Side-chain replacements in a minibinder against GPP34

A tryptophan near the end of the target chain stood out in this site, because both helices of a 64-residue minibinder rested against it. The target was Golgi phosphoprotein 3 (GPP34) from Lactobacillaceae. All structures and outcomes here were predicted rather than measured, and real binding may differ.

Target sequence: MELTTAKNYLLLTERIAKKPMLRTRFTSQSYFVLAALLDLADQDILTIDDNLDVKDGEKFARLPSYLSVFKSELSDEINQNRELKDRLSVITSWDIANQLYDGLGSELLAADLVTKVPFKNNLDTHVIYLPKAEARNQVREELRDQINNSKINRNAISLIVILEQLDALKWVFTDQDESSELTSAFHQQVDGDAFYAKEKALAKLAQDIITRKKFWFDSWLS

Starting binder: MKFTEREKEKKEKFFMQRFHFMDDDFTEEVEDSDFTPEEKEELRKEFGKFLARLIKKMRRFLNQ

Folding the sequences together gives this model.
Amino acid sequence: MELTTAKNYLLLTERIAKKPMLRTRFTSQSYFVLAALLDLADQDILTIDDNLDVKDGEKFARLPSYLSVFKSELSDEINQNRELKDRLSVITSWDIANQLYDGLGSELLAADLVTKVPFKNNLDTHVIYLPKAEARNQVREELRDQINNSKINRNAISLIVILEQLDALKWVFTDQDESSELTSAFHQQVDGDAFYAKEKALAKLAQDIITRKKFWFDSWLS
Amino acid sequence: MKFTEREKEKKEKFFMQRFHFMDDDFTEEVEDSDFTPEEKEELRKEFGKFLARLIKKMRRFLNQ
Repeated sequence: MELTTAKNYLLLTERIAKKPMLRTRFTSQSYFVLAALLDLADQDILTIDDNLDVKDGEKFARLPSYLSVFKSELSDEINQNRELKDRLSVITSWDIANQLYDGLGSELLAADLVTKVPFKNNLDTHVIYLPKAEARNQVREELRDQINNSKINRNAISLIVILEQLDALKWVFTDQDESSELTSAFHQQVDGDAFYAKEKALAKLAQDIITRKKFWFDSWLS
Repeated sequence: MKFTEREKEKKEKFFMQRFHFMDDDFTEEVEDSDFTPEEKEELRKEFGKFLARLIKKMRRFLNQ
């Protein structure tokens, strides 16, 4: 089991705009969890169509320990017979996101792709897994290669769908001419692609969930 | 409004997440600023007091 989309999302986005993103920004963190769910769906462990359900119980049971909170929370949502968009709200779980981040961060650290730095605020101290420039650039080059040679795989589709939903492609490819050319080439290749259409719809649903929770909090704060 | 214990746990986690994100944003902004070390410490301390008030407001809200 490999969480390729989630790992590449971490490598591309963590501190790309100076500030920590995946532990400290609600929207970015929620899409990090979504990236992992899309990886699990691509490996036939989950179904994310009209339902969010376990597809392969044996593989689901063997998921790494850093997905244990996810396993527990997904089981609760399914057992309560809730609607799909309520079950997908697991992407907004702080406990799921933090456990996942520490797990994938540790794997990337062991692979020498990130460094581990402390980040202290008034409330606590936590860890940021800071991507090395070489590791981040390797993900960029892989995306360029796939797009420019018409060999875009599912992980790249998932990753680009999320980055577009965040309006984050401009941070990944900072040359405006290159960014425009890559975006145009990508869309020409996925035009009419059923997998892309499904994932785009899912990212929009995720955004609705995220926006509703942010609005509720802002209302409470006022 | 009354919440079940499960609802209180989930809502408290969500609130604390949002408070941590606000604290991270403020901390980074202060560290990137041109303020003196003394001014930075004062600003962080005042923001910590603000967060403490928000945490108390949250607890009152969840336990009303």

That tryptophan, W220, formed an aromatic patch with target W216 and F217, met by binder F14, F15 and F19 on helix 1 and K57, M58 and F61 on helix 2. Further along helix 1, binder D23 and D24 faced the target's F119 to L123 segment. Each design was made from the current lead, initially the starting binder, and compared with it.

1. With F19V/R44Q, computed binding went down sharply. Binder F19 had lain against target F217 and W220, and the backbone of binder R44 had hydrogen-bonded to target N122. No reliable pose remained. Valine may have been too short for the aromatic patch, although either replacement could have been responsible.

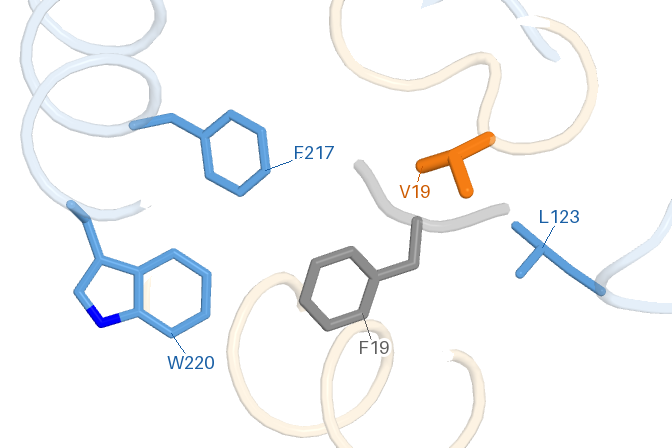
F19V beside target L123, F217 and W220, with the old side chain gray, the new one orange and target residues blue. Dashes in these pictures mark polar contacts in a single prediction; the text follows the consensus of the predictions, so the two can differ.

2. Q17V/D23L made the modelled interaction much weaker, leaving the binder's placement uncertain. Binder Q17 had touched target F26 and W94 and hydrogen-bonded to Q29, while binder D23 had hydrogen-bonded to the target loop at N122 and L123. Neither new hydrocarbon side chain could have supplied such bonds.

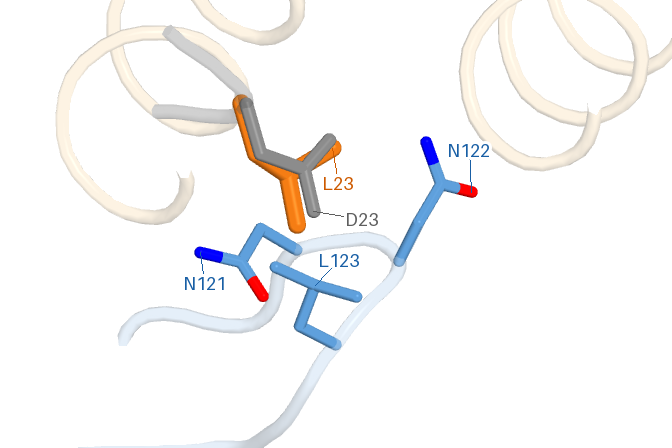
D23L overlaid on the earlier pose, with target N121, N122 and L123.

3. The modelled interface deteriorated with R6M/K57E. Binder K57 had leaned on target W220 and hydrogen-bonded to its backbone, whereas glutamate, shorter and unable to donate that bond, hardly reached it. Binder M6 and F3 gained contact with target W216, apparently without making up the loss.

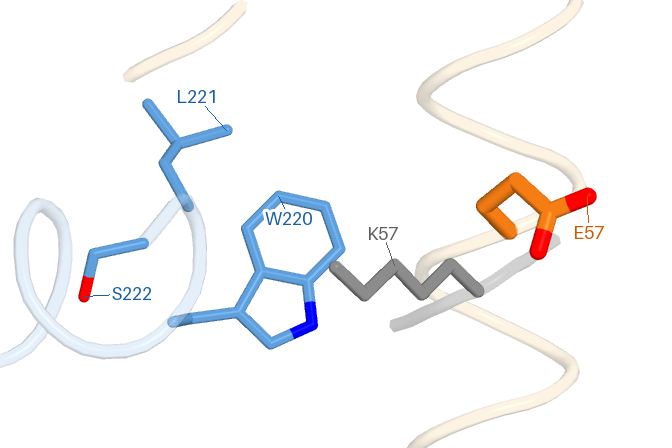
K57E near target W220, L221 and S222.

4. R18E/K56A left computed binding about level, and the current lead was kept. Binder position 18 touched target F217 with either charge, suggesting that the side chain's carbon stem was enough. Binder position 56 had no consistent target contact before or after.

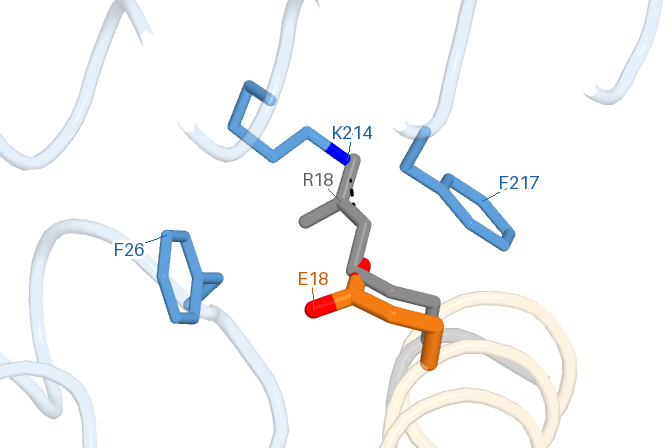
R18E with target F26, K214 and F217.

5. After R6K/R44S, the modelled interaction was far weaker, with no dependable pose. Binder R6 had only grazed target D76 and Q80, and binder R44 had bonded to target N122 through backbone. These modest contacts did not explain so large a loss.

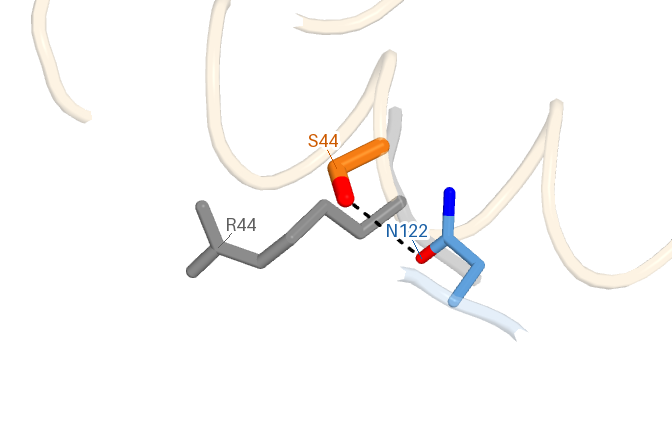
R44S beside target N122.

6. K10N/Q17I sent computed binding steeply down, and the binder could not be placed with confidence. Binder K10 had lacked a steady partner on the target, so suspicion fell on isoleucine, which could not reproduce the glutamine's hydrogen bond to target Q29. The two effects were not separated, however.

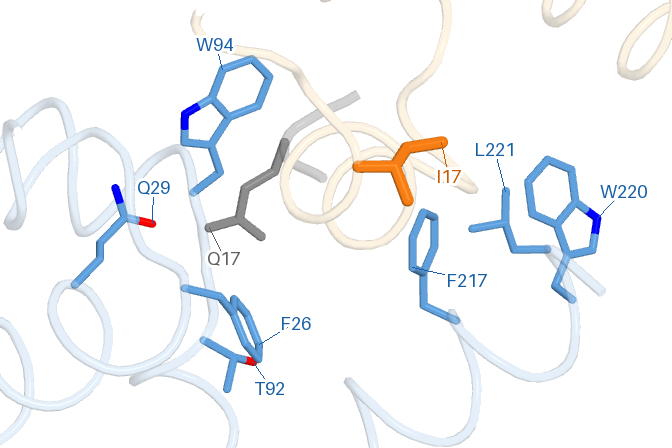
Q17I overlaid on the earlier pose, with target residues including F26, Q29 and W94.

7. Under Q17T/D25E, the modelled interaction got weaker. Binder T17 still touched target W94 but lost F26 and Q29, while binder E25 preserved the salt bridge to target R25. Polarity alone seemed insufficient at position 17; glutamine's reach probably mattered too.

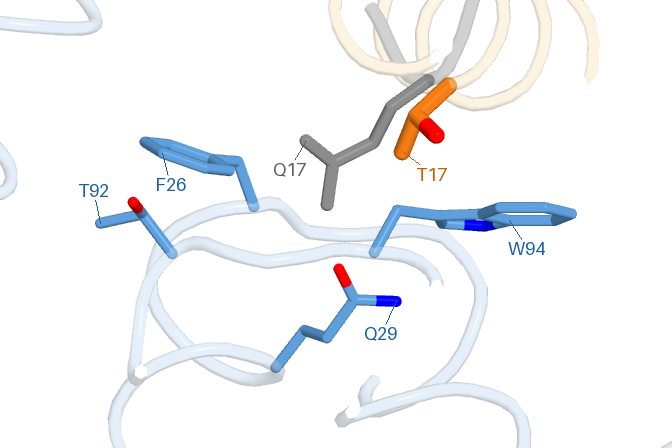
Q17T among target F26, Q29, T92 and W94.

8. Q17M/D24Q caused the modelled interface to deteriorate greatly, and no trustworthy pose emerged. Methionine offered glutamine's length without its amide. Binder D24, which had touched target T24 and F119 and hydrogen-bonded to N121, lost its charge at the same time, so either change may have hurt.

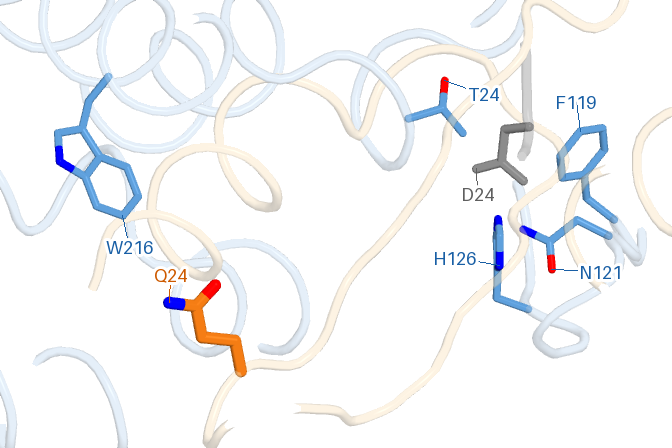
D24Q overlaid on the earlier pose, with target residues including T24, F119 and N121.

9. With E28R/F47M, computed binding went up sharply, and this design became the current lead. Binder E28 had formed a salt bridge with target R15. Arginine put a like charge there, yet lay along target R15 and P20 and hydrogen-bonded to the backbone of A17 and K18. Binder D24 also gained a salt bridge to target R25. These bonds plausibly outweighed the repulsion. Binder position 47 only brushed target N122 in either form, but a contribution from methionine could not be excluded.

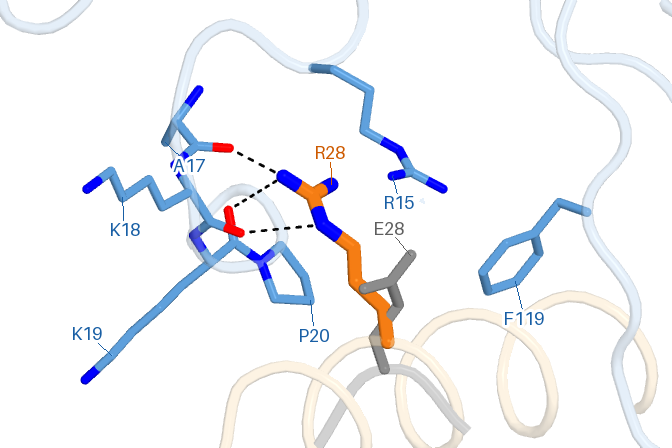
E28R with target R15, A17, K18, P20 and F119.

10. F14D/F61G weakened the modelled interaction. Binder F14 had nestled among target F26, K213, W216 and F217; aspartate kept F217 and made a salt bridge to K213. Binder G61 all but gave up target W216 and W220. The new charge pairing seemed a poor exchange for two aromatic rings.

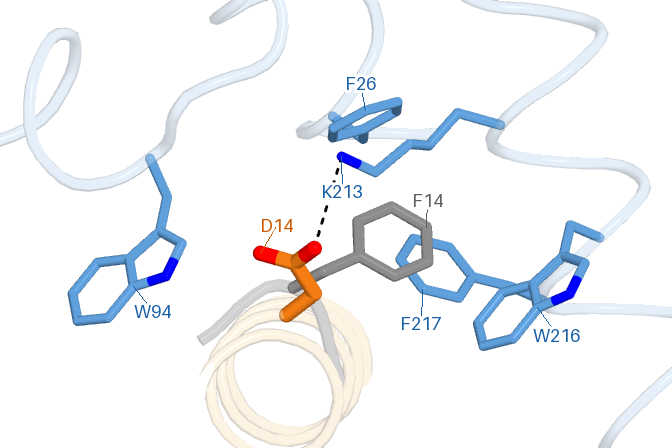
F14D among target F26, K213, W216 and F217.

11. Computed binding went down with F21H/R44N. Binder H21 stayed against target R25 and F26 but lost Q29, while binder N44 hydrogen-bonded to target N122. Further away, target W220 lost its contact with binder F19 and its bond to binder K57, suggesting a wider shift in fit.

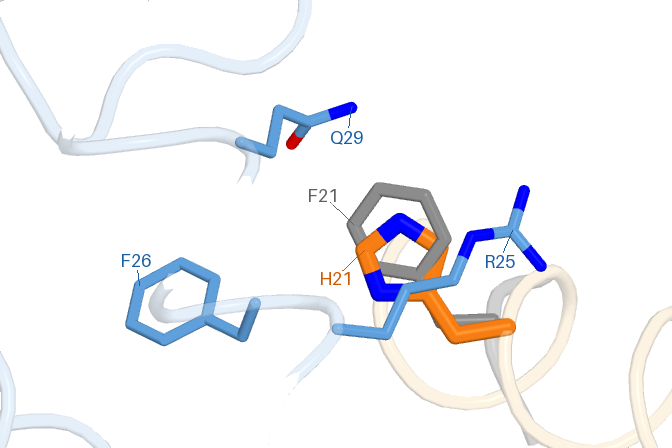
F21H beside target R25, F26 and Q29.

12. F14E/D23N left the modelled interaction much weaker, without a credible pose. Glutamate put a charge where the binder had met aromatic rings. Asparagine kept aspartate's shape but dropped the charge that probably strengthened its hydrogen bonds to the target's N122 loop. Both were plausible causes.

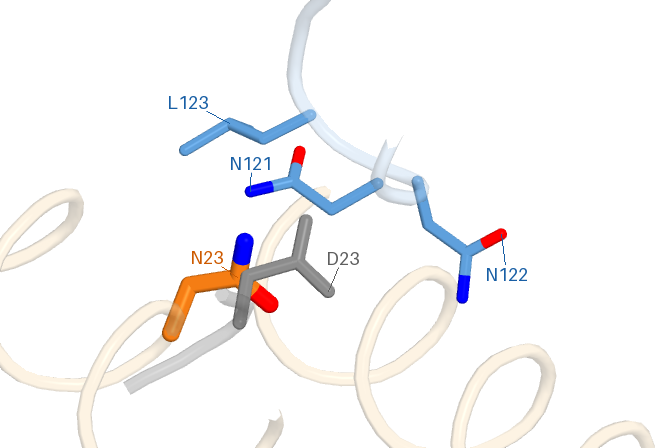
D23N with target N121, N122 and L123.

13. The modelled interface deteriorated severely with L51F/M58I. These helix 2 positions still touched target L123 and W220, respectively, but binder F14 and Q17 lost target F26, and binder K13 stopped packing against target D95. The bulkier ring and branched isoleucine may have altered how helix 1 was seated.

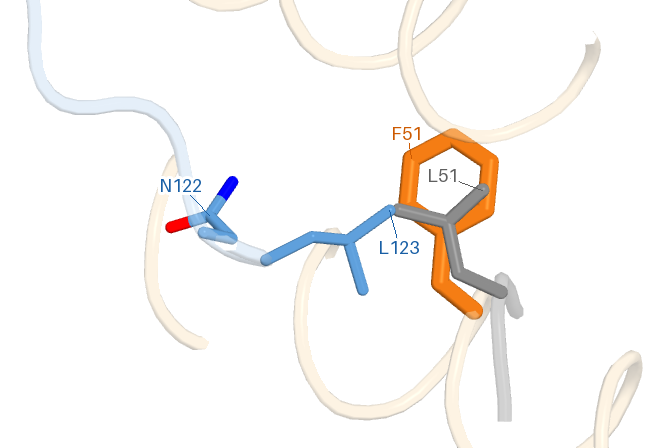
L51F near target N122 and L123.

14. E12R/T27I made the modelled interaction stronger, and both replacements joined the current lead. Binder I27 touched target F119 and N121 as threonine had, perhaps offering the phenylalanine a better hydrophobic surface. Binder R44 regained its backbone hydrogen bond with target N122. Binder R12 had no lasting target contact, though it could have helped indirectly.

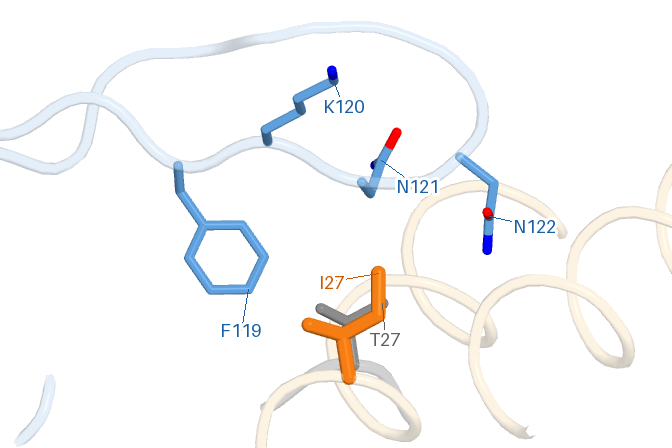
T27I beside target F119, K120, N121 and N122.

15. Computed binding fell a long way with D24M/F61R. Methionine stayed against the target but forfeited aspartate's salt bridge to target R25 and hydrogen bonds to N121 and H126. Binder R61 bonded to the backbone of target W220 and S222 while losing W216. The broken polar network was a likely cause, though it was not tested alone.

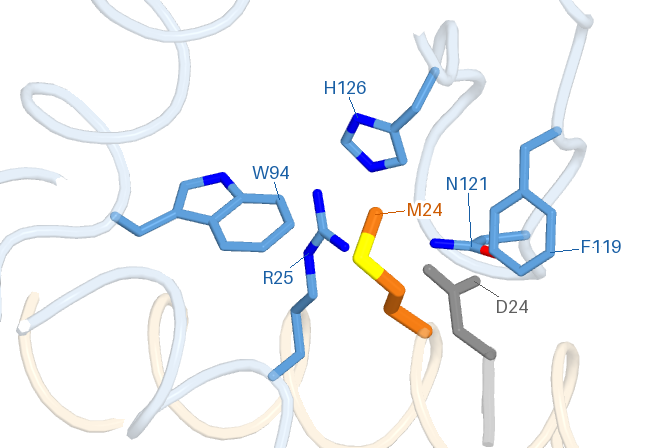
D24M among target R25, F119, N121 and H126.

16. With D24M/I27Y, the modelled interface deteriorated greatly. The same polar bonds vanished, and binder Y27 touched target N121 and N122 but left F119. Two large losses sharing D24M strengthened the case for aspartate, without clearing the accompanying replacements.

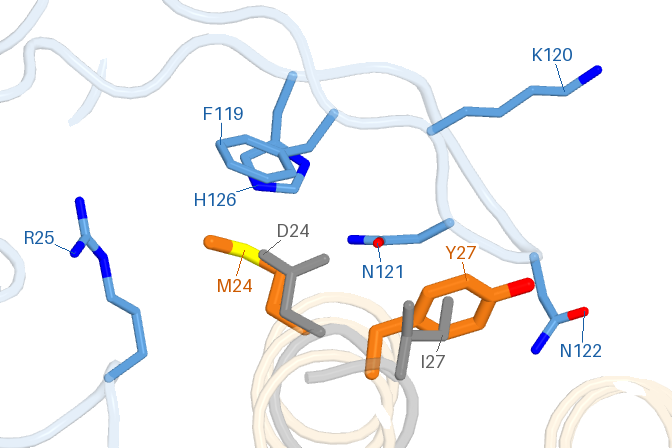
D24M/I27Y with target R25, F119, N121, N122 and H126.

17. Q17F/I27A made the modelled interaction far weaker. Binder F17 spread across target F26, T92, S93 and W94 but lacked the hydrogen bond to Q29. Binder A27 no longer reached target N121, and binder D24 lost its salt bridge to target R25. Broader packing apparently could not offset these losses.

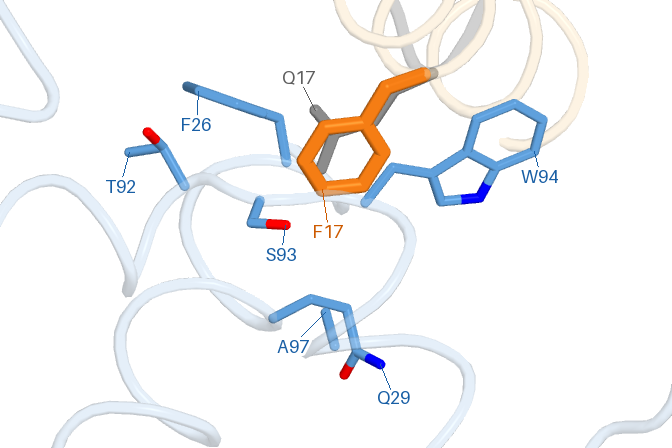
Q17F among target F26, Q29, T92, S93 and W94.

The best overall was design 14, carrying E12R/T27I/E28R/F47M, with a confidently modelled interface and far stronger predicted binding than the start.

Final binder: MKFTEREKEKKRKFFMQRFHFMDDDFIREVEDSDFTPEEKEELRKEMGKFLARLIKKMRRFLNQ

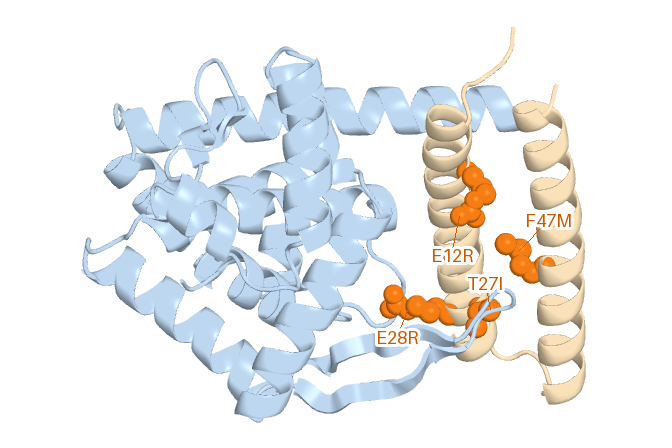
The final complex, with the target pale blue, the binder pale orange and the E12R/T27I/E28R/F47M side chains as orange spheres.

The predictions favored aromatic rings at binder positions 14, 15, 19 and 61 against the target's W216, F217 and W220 patch, with lysine at binder 57 reaching the backbone there and phenylalanine at binder 21 against target F26. They also favored specific polar partners: binder Q17 for target Q29, binder D23 for the target's N122 loop, and binder D24 for target R25, N121 and H126. The gains came with isoleucine at binder 27 beside target F119 and arginine at binder 28 reaching the backbone of target A17 and K18.

Because replacements came in pairs, and binder F15 was never varied, these individual preferences remained inferences. The changes to avoid, by the same predictions, were shrinking or charging the aromatic positions, putting hydrophobic side chains at 17, 23 or 24, and reshaping the helix 2 packing at 51 and 58.